The binder, an antibody Fv, covers a patch of helices, strands and loops on a DUF4325 domain-containing protein from the Patescibacteria group, where hydrophobic side chains lie among charged ones.

Target sequence: MTIQISKYGSLLVSRPAGHDAYLSAKAYLLNDSLDKIELDFSGVEVMTPSWLDEFLTPLKKEYGNKVELKFIENPTVQASLATISASEGK

Starting design: VH: QVQLQQWGAGLLKPSETLSLTCAVYGGSLSGFYWSWIRQPPGKGLEWIGEIDQSGSTNYNPSLKSRVTMSVDTSKNQFSLKVSSVTAADTAVYFCARQRVILYDMDVWGKGTTVTVSS VL: QSVLTQPPSASGTPGQRVSISCSGSSSLREGPPVWWYQQLPGTAPKLLIFLFSYRPSGVPDRFSGSKSGTSASLAISGLRSEDEADYYCAARDSSLQATVFGTGTKVTVL

A model of the two together, with the target as the first chain:
Amino acid sequence: MTIQISKYGSLLVSRPAGHDAYLSAKAYLLNDSLDKIELDFSGVEVMTPSWLDEFLTPLKKEYGNKVELKFIENPTVQASLATISASEGK
Amino acid sequence: QVQLQQWGAGLLKPSETLSLTCAVYGGSLSGFYWSWIRQPPGKGLEWIGEIDQSGSTNYNPSLKSRVTMSVDTSKNQFSLKVSSVTAADTAVYFCARQRVILYDMDVWGKGTTVTVSS
Amino acid sequence: QSVLTQPPSASGTPGQRVSISCSGSSSLREGPPVWWYQQLPGTAPKLLIFLFSYRPSGVPDRFSGSKSGTSASLAISGLRSEDEADYYCAARDSSLQATVFGTGTKVTVL
């Protein structure tokens, strides 16, 4: 299954908005039988670590290595990913 | 700081089973993937597979039929078995911590040399 | 299985800049994260660059990474004798759910 991140908005900046996006994905798109979840970051204009942490961190916790990232060229997406990755194990 | 200590038998005959163990110090198994990588003499790195604390695995497709990984959460350890070894399995074997968000391996063991007699 | 191709060798004199390419097959077209390892002789690999261009704490800023299209690059500026090592790129192959290492580049300091 592919989740288009920009359907949650092109400006993905607040922690509450990221949490709401995760709950929406969990309620309407996700189930225990999925073997792959692709996150497509095309179309995102601005992202923050706060939004991404509320969406991606619980998704990775639940689905692990089934979650894969695509089209992460946007600099704010990369900075957000680097920030939350650097906090792993802290 | 997290440190990885690895051990196992270094000399095998063809058809035997390779068995290696890696212990994690200064950190928990939870929140990461745990990987094995090998390097034949004078050659490049080859990813073998990954395991999480629940025992969920992904293996290199070229090795999948012969590889088994396991985790022992009570000992904070993970292990590799490679069955039916041949001389082509001669390599230095490394364990590593793999970060979850970006899949990079940020902490490595020192390596264990495994030689399979021809 | 996907292949990440690197030049087999690169060389320079002290103080020069050396660049190493990492070219993917189809797996790099979709923009997966790319990272780089340094392997000094007789040692385990060490994470040098992650997510194309980010340095872990403790890695000197003379090591830099970049991405262009389906290719990633590692550069070593101000080359030093201790930089003589093997360098590997790596990426995730999403179709196989597997990590792929590049073919490796031996850097020699002349």
């Amino acid at each position: 299954m592919t989740i288009q991140i920009s359907k949650y908005g092109s400006l993905l900046v607040s922690r509450p908005a990221g949490h709401d996006a995760y709950l929406s994905a969990k309620a309407y798109l996700l189930n225990d039988s999925l073997d792959k979840i692709e996150l497509d970051f095309s179309g995102v204009e601005v992202m923050t670590p706060s939004w991404l942490d509320e969406f991606l961190t619980p998704l990775k916790k639940e689905y692990g290595n089934k979650v894969e990232l695509k089209f992460i060229e946007n600099p704010t997406v990369q900075a957000s990913l680097a920030t939350i990755s650097a906090s792993e194990g802290k | 700081q997290v440190q990885l200590q690895q051990w196992g038998a270094g000399l095998l005959k063809p058809s035997e089973t390779l068995s290696l163990t890696c212990a994690v110090y200064g950190g928990s198994l939870s929140g990461f993937y745990w990987s094995w990588i090998r390097q034949p003499p004078g050659k490049g790195l080859e990813w073998i597979g990954e395991i999480d604390q629940s025992g969920s695995t992904n293996y290199n497709p070229s090795l999948k039929s012969r590889v088994t990984m396991s985790v022992d959460t009570s000992k904070n350890q993970f292990s590799l078995k490679v069955s039916s070894v041949t001389a082509a399995d001669t390599a230095v074997y490394f364990c590593a911590r793999q970060r979850v968000i970006l899949y990079d391996m940020d902490v490595w063991g020192k390596g264990t040399t495994v030689t399979v007699s021809s | 299985q996907s292949v990440l191709t690197q030049p087999p060798s690169a060389s320079g004199t002290p103080g020069q800049r050396v660049s190493i390419s990492c070219s993917g097959s189809s797996s790099l077209r979709e923009g997966p994260p790319v990272w780089w390892y340094q392997q000094l002789p007789g040692t385990a690999p060490k994470l040098l660059i992650f997510l194309f261009s980010y340095r872990p704490s403790g890695v000197p800023d003379r090591f830099s990474g970049s991405k262009s299209g389906t290719s990633a690059s590692l550069a070593i500026s101000g080359l030093r004798s201790e930089d003589e090592a093997d360098y590997y790129c790596a990426a995730r192959d999403s179709s196989l759910q597997a990590t792929v290492f590049g073919t490796g580049t031996k850097v020699t300091v002349l």

Every structure and effect on binding here is computed rather than measured. Numbering is sequential along each chain. Binder residues are marked heavy or light, and unmarked residues are the target's.

## Candidate 1

What do heavy V100E and heavy L102Y do in CDR-H3?

They are predicted to be severely damaging, so the starting design remains the incumbent. Heavy V100 rests against K60, and heavy L102 against L81 and S85 on a helix. Added charge or bulk may fit badly here, but the candidate has no reliable pose to show it.

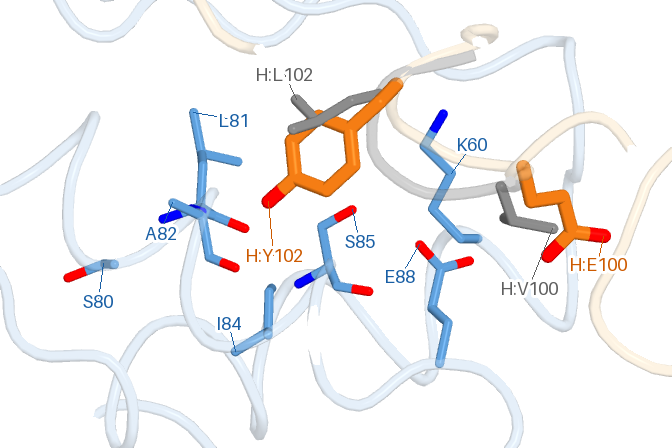
Heavy V100E and L102Y are overlaid on the earlier pose near K60, L81, S85 and E88, with old side chains gray, new ones orange and target residues blue. The close-ups each come from a single predicted structure, whose polar contacts are dashed; some don't hold up in repeat predictions, and the text doesn't count them.

## Candidate 2

How do light F50S and light R92N fare?

The modelled interface deteriorates sharply. In the incumbent, framework residue light F50 lies against A82, while light R92 in CDR-L3 grazes N65. Losing the aromatic ring could loosen the packing, though the candidate's placement is too uncertain to tell.

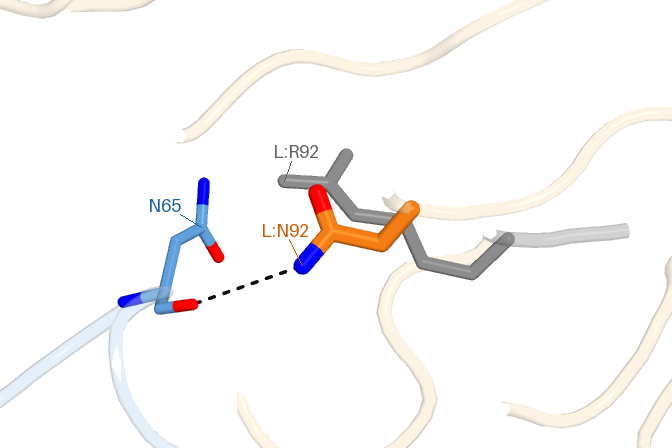
Light R92N is shown near N65.

## Candidate 3

What follows from heavy I101L with light F52Y?

The result is a poorer predicted binder. Leucine keeps the CDR-H3 contacts with L56, I84 and S85, but neighbouring heavy V100 loses its packing against K60 and its backbone hydrogen bond to E88. In CDR-L2, tyrosine gives up I72 and only brushes Q78. Either conservative change may disturb a close fit.

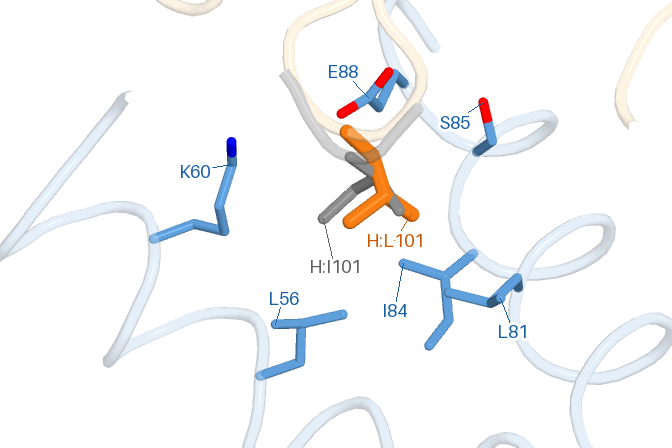
Heavy I101L appears among L56, L81, I84, S85 and E88.

## Candidate 4

How does the model judge light R29K with light F52R?

It finds the candidate far less likely to bind and cannot settle on a pose. Light R29 in CDR-L1 scarcely reaches F71, whereas light F52 leans on I72, a hydrophobic side chain that arginine would plausibly suit poorly.

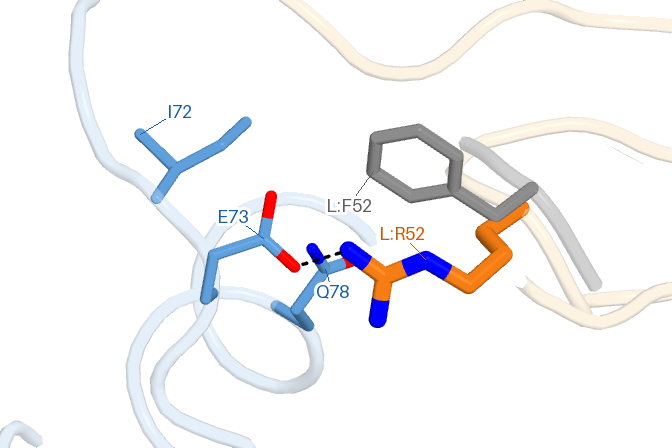
Light F52R is drawn with I72, E73 and Q78.

## Candidate 5

What happens with heavy L102W and light L51D?

The pair is predicted to be highly damaging, leaving no dependable pose. Both leucines touch L81, and light L51 in CDR-L2 also meets Q78 and A82. Tryptophan may crowd this helix, while aspartate could bury a charge against it.

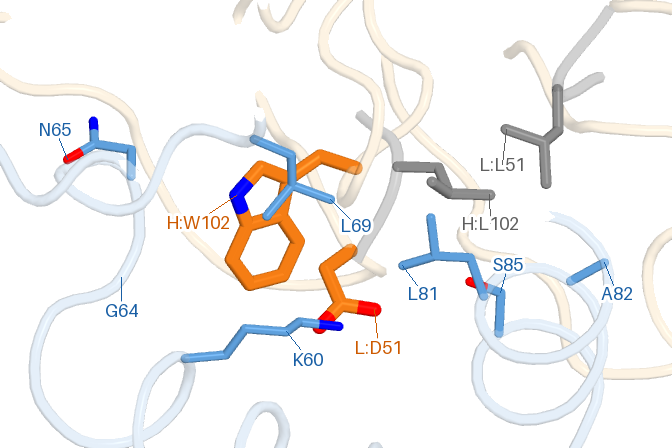
Heavy L102W and light L51D are shown with L69, L81, A82 and S85.

## Candidate 6

Where do light P32D and light Q97R lead?

The modelled interface deteriorates. Arginine in CDR-L3 keeps glutamine's hydrogen bond to the D35 backbone and adds packing against D35, K36 and E68. In CDR-L1, aspartate skims K70 and F71 where proline has no steady contact, and light E30 loses its salt bridge to K70. The proline may help shape that loop.

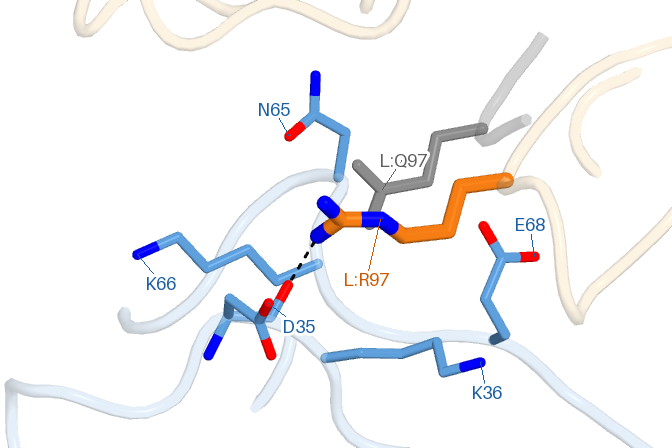
Light Q97R appears beside D35, K36 and E68.

## Candidate 7

What does light R29K do alone?

It is predicted to be tolerated, with no clear gain, and is not kept. Only a faint touch on F71 disappears. This points to light F52R as the likely source of the damage in candidate 4.

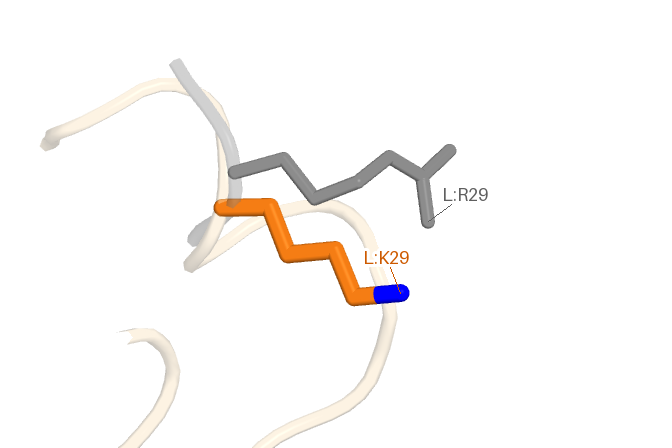
Light R29K is shown with no target residue near enough to draw.

## Candidate 8

What is the effect of light Y54F in CDR-L2?

Predicted binding is essentially unchanged, and the incumbent stays. The ring still lies on Q78 and A82, and packing against A79 replaces a hydrogen bond to its backbone. The hydroxyl therefore seems dispensable.

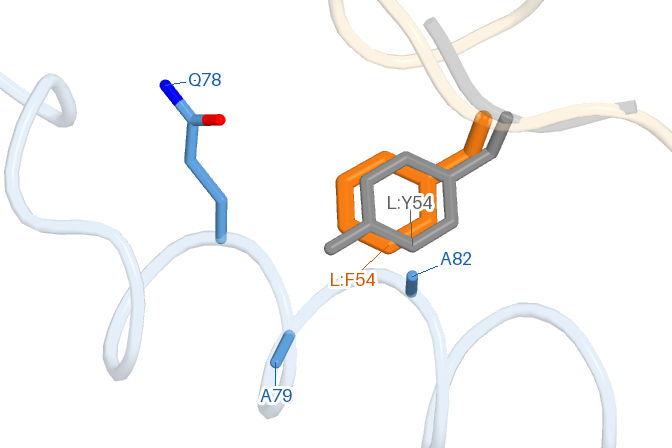
Light Y54F is drawn with Q78, A79 and A82.

## Candidate 9

How do heavy R99S and heavy I101Q play out in CDR-H3?

The candidate is less likely to bind, by the model, and adopts a different pose. Arginine's contact with E88 and isoleucine's seat among L56, I84, S85 and E88 give way to contacts with Q78. Polar glutamine probably suits that largely hydrophobic seat poorly, although serine may share the blame.

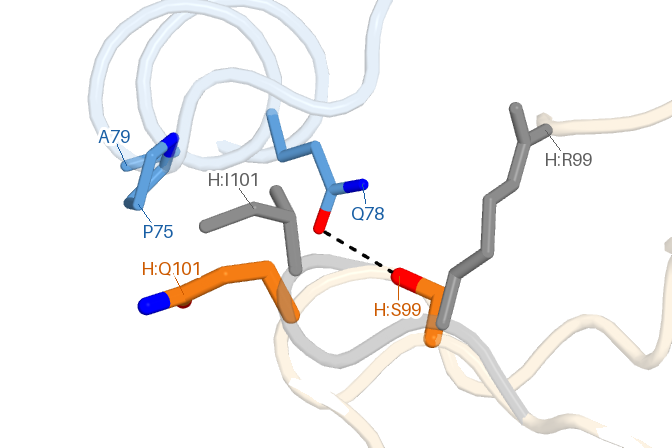
Heavy R99S and I101Q appear near P75, Q78 and A79, with the old binder overlaid on the new pose.

## Candidate 10

What comes of heavy L102I with light R92Q?

The modelled interface holds about level, and neither change is kept. Isoleucine trades packing against L81 and S85 for glancing contact with L69 and S85, while glutamine grazes N65 as arginine does. A similarly sized aliphatic residue appears acceptable at heavy 102.

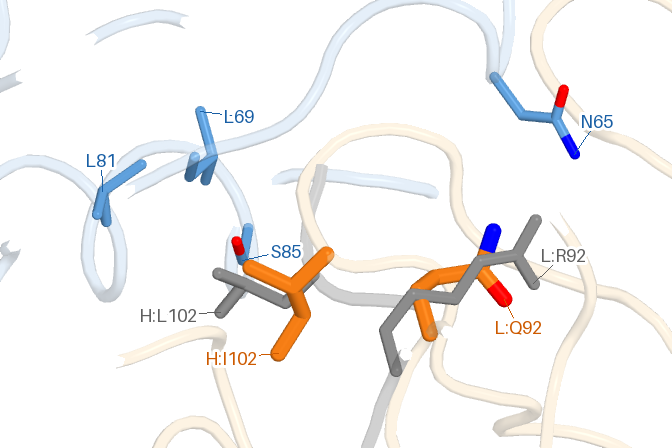
Heavy L102I and light R92Q are shown with N65, L69, L81 and S85.

## Candidate 11

What does light Q97R do alone?

It is predicted to be advantageous, and this candidate becomes the incumbent. Arginine retains the hydrogen bond to the D35 backbone, lies along D35 and K66, and forms a salt bridge with D35 that neutral glutamine cannot make. By inference, light P32D is the liability in candidate 6.

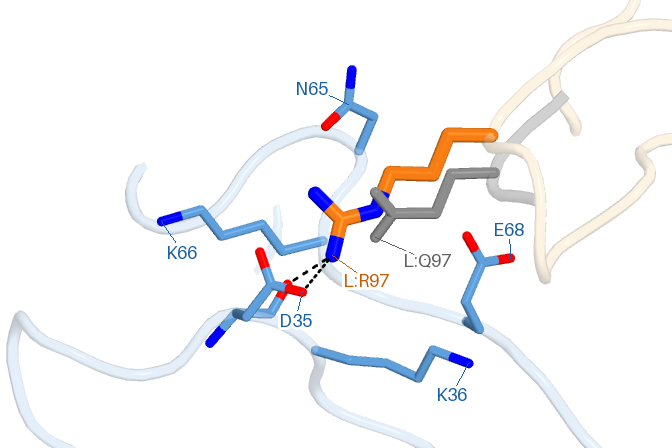
Light Q97R is drawn with D35, K36 and K66.

## Candidate 12

How do light Y54I and light S94R compare with the incumbent?

They make a much poorer predicted binder. Isoleucine loses tyrosine's contacts with Q78 and A79 and hardly reaches A82. Arginine in CDR-L3 keeps serine's contact with E68, adding packing against K70 and a salt bridge to E38. Lost helix coverage may outweigh those additions, or the arginine may itself fit awkwardly.

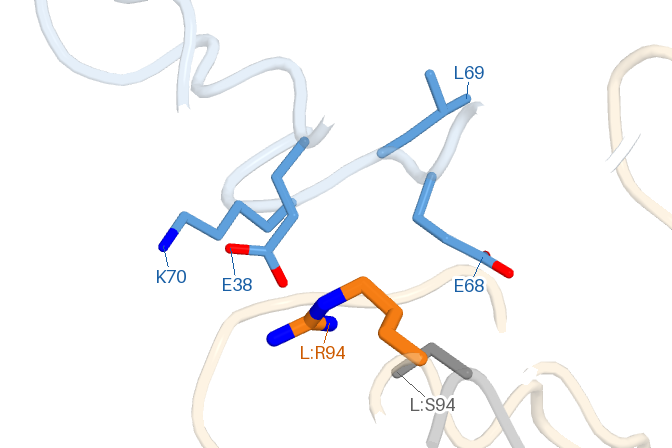
Light S94R appears with E38, E68 and K70.

## Candidate 13

What about heavy L102H together with light Y54K?

The modelled interface deteriorates greatly, and no trustworthy pose emerges. The original residues both lie on one helix, leucine at L81 and S85, tyrosine at Q78 and A82. Histidine is another ring at heavy 102, as in candidates 1 and 5, but its effect cannot be separated from lysine's.

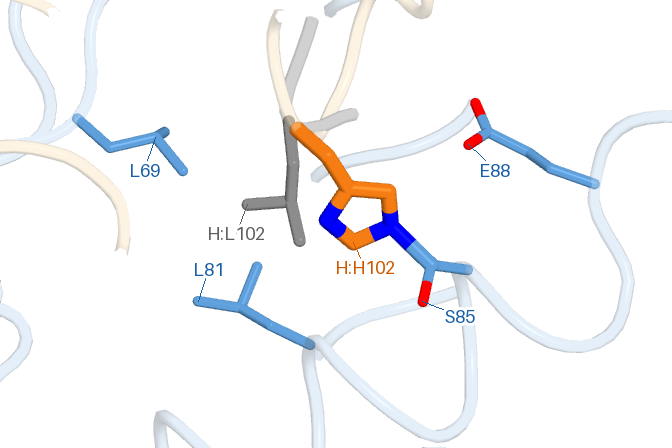
Heavy L102H is shown among L69, L81, S85 and E88.

## Candidate 14

What results from light G31D and light Y54R?

The modelled interface improves, and both changes enter the incumbent. Where glycine only skims I72 and E73, light D31 in CDR-L1 makes backbone-to-backbone hydrogen bonds with F71 and I72, though its charge sits near acidic E73. Light R54 keeps just the A82 contact, while heavy I101 and heavy Y103 gain packing. The backbone pairing may help, but neither change is tested alone.

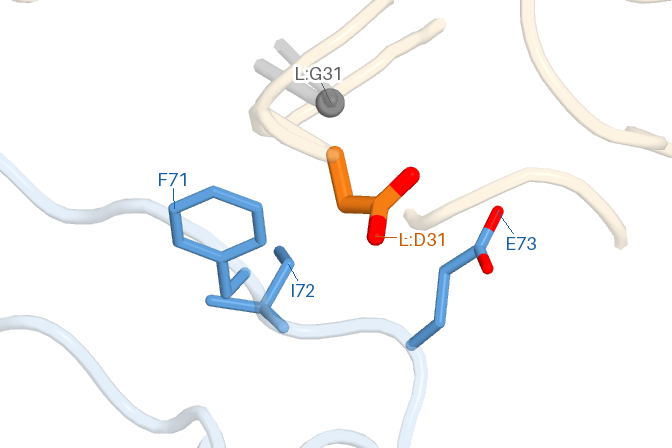
Light G31D is drawn beside F71, I72 and E73.

## Candidate 15

How does heavy R99K fare alongside the reversion light D31G?

This candidate is more likely to bind, by the model, and takes over as incumbent. Arginine has only marginal contact with S85, whereas lysine hydrogen-bonds to its side chain and backbone and rests on E88. Glycine preserves the pairing with F71 and I72 without placing a negative charge beside E73. Either effect could explain the gain.

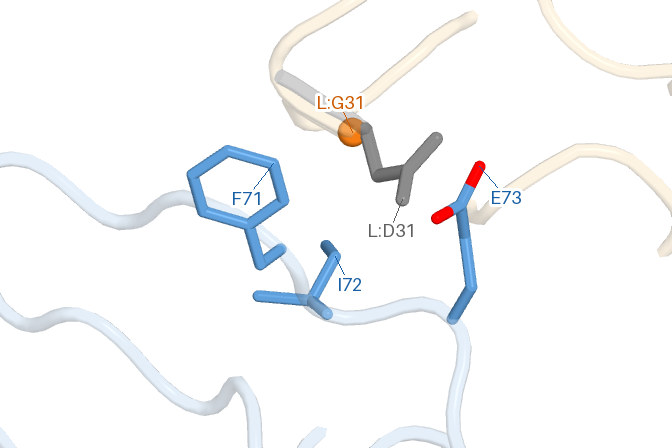
Light D31G appears next to F71, I72 and E73.

## Candidate 16

What do heavy Y33E and heavy L102T bring?

They are predicted to be damaging. In CDR-H1, glutamate hydrogen-bonds to N65 but gives up tyrosine's hold on G64, and heavy D52 loses its contacts with N65. Threonine keeps L81 and adds a hydrogen bond to S85, so the disturbed loop contacts seem the likelier cause.

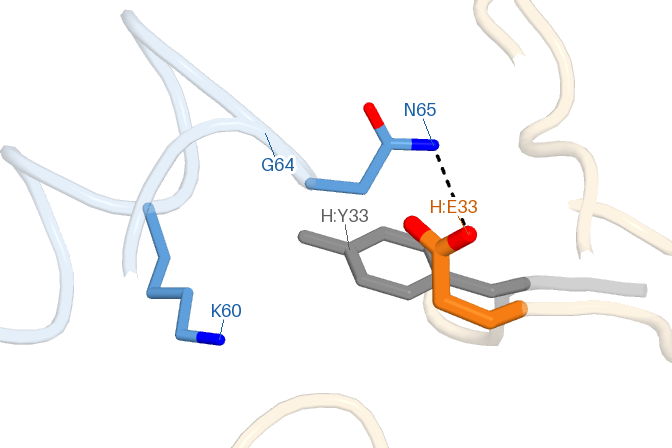
Heavy Y33E is shown with K60, G64 and N65.

## Candidate 17

Where do heavy E50Q and light R29I leave the design?

It is a poorer predicted binder, and the incumbent stands. Heavy 50 in CDR-H2 grazes N65 either way, and light 29 loses only a faint touch on F71, so the direct contacts explain little. The cost may be indirect, since heavy Y33 and heavy D52 lose hydrogen bonds to the backbone of G64 and N65, respectively.

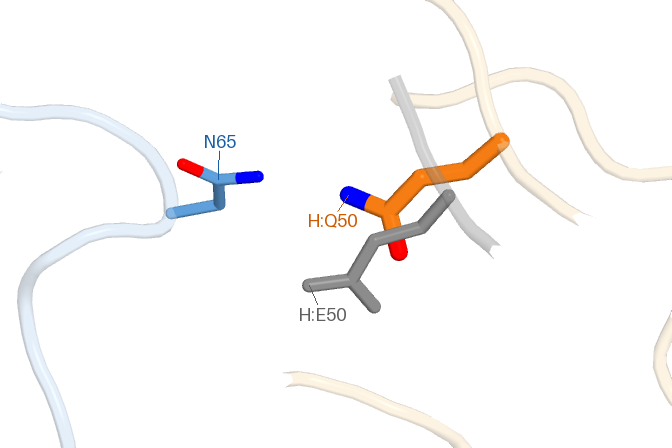
Heavy E50Q is drawn near N65.

## What the target wants

The best design is candidate 15, a far better predicted binder than the start. It carries heavy R99K, light Y54R and light Q97R.

Final design: VH: QVQLQQWGAGLLKPSETLSLTCAVYGGSLSGFYWSWIRQPPGKGLEWIGEIDQSGSTNYNPSLKSRVTMSVDTSKNQFSLKVSSVTAADTAVYFCARQKVILYDMDVWGKGTTVTVSS VL: QSVLTQPPSASGTPGQRVSISCSGSSSLREGPPVWWYQQLPGTAPKLLIFLFSRRPSGVPDRFSGSKSGTSASLAISGLRSEDEADYYCAARDSSLRATVFGTGTKVTVL

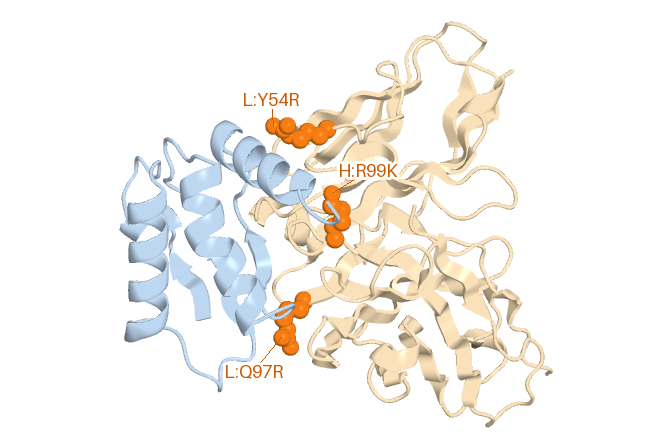
The whole final complex shows the target in pale blue, the binder in pale orange and the side chains that differ from the start as orange spheres.

The predictions favor a hydrophobic centre of closely fitting shapes. Heavy I101 sits among L56, I84 and S85, with leucine or isoleucine beside it at heavy 102. Light L51 covers Q78 and A82, and light F52 covers I72.

Around that centre, they favor hydrogen bonds and matched charges. Heavy Y33 holds the G64 and N65 loop, heavy Y103 bonds to K60, and light E30 pairs with K70. Arginine at light 97, near D35 and E68, is the only change predicted to help on its own. Lysine at heavy 99 and glycine at light 31 are favored together. Light 54 accepts tyrosine, phenylalanine or, in the setting tried, arginine.

The predictions argue against arginine at light 52 and aspartate at light 32. With less certainty, because these changes come only in pairs, they also disfavor rings at heavy 102, glutamine at heavy 101, isoleucine or lysine at light 54, and acidic side chains at heavy 33, heavy 100 or light 51.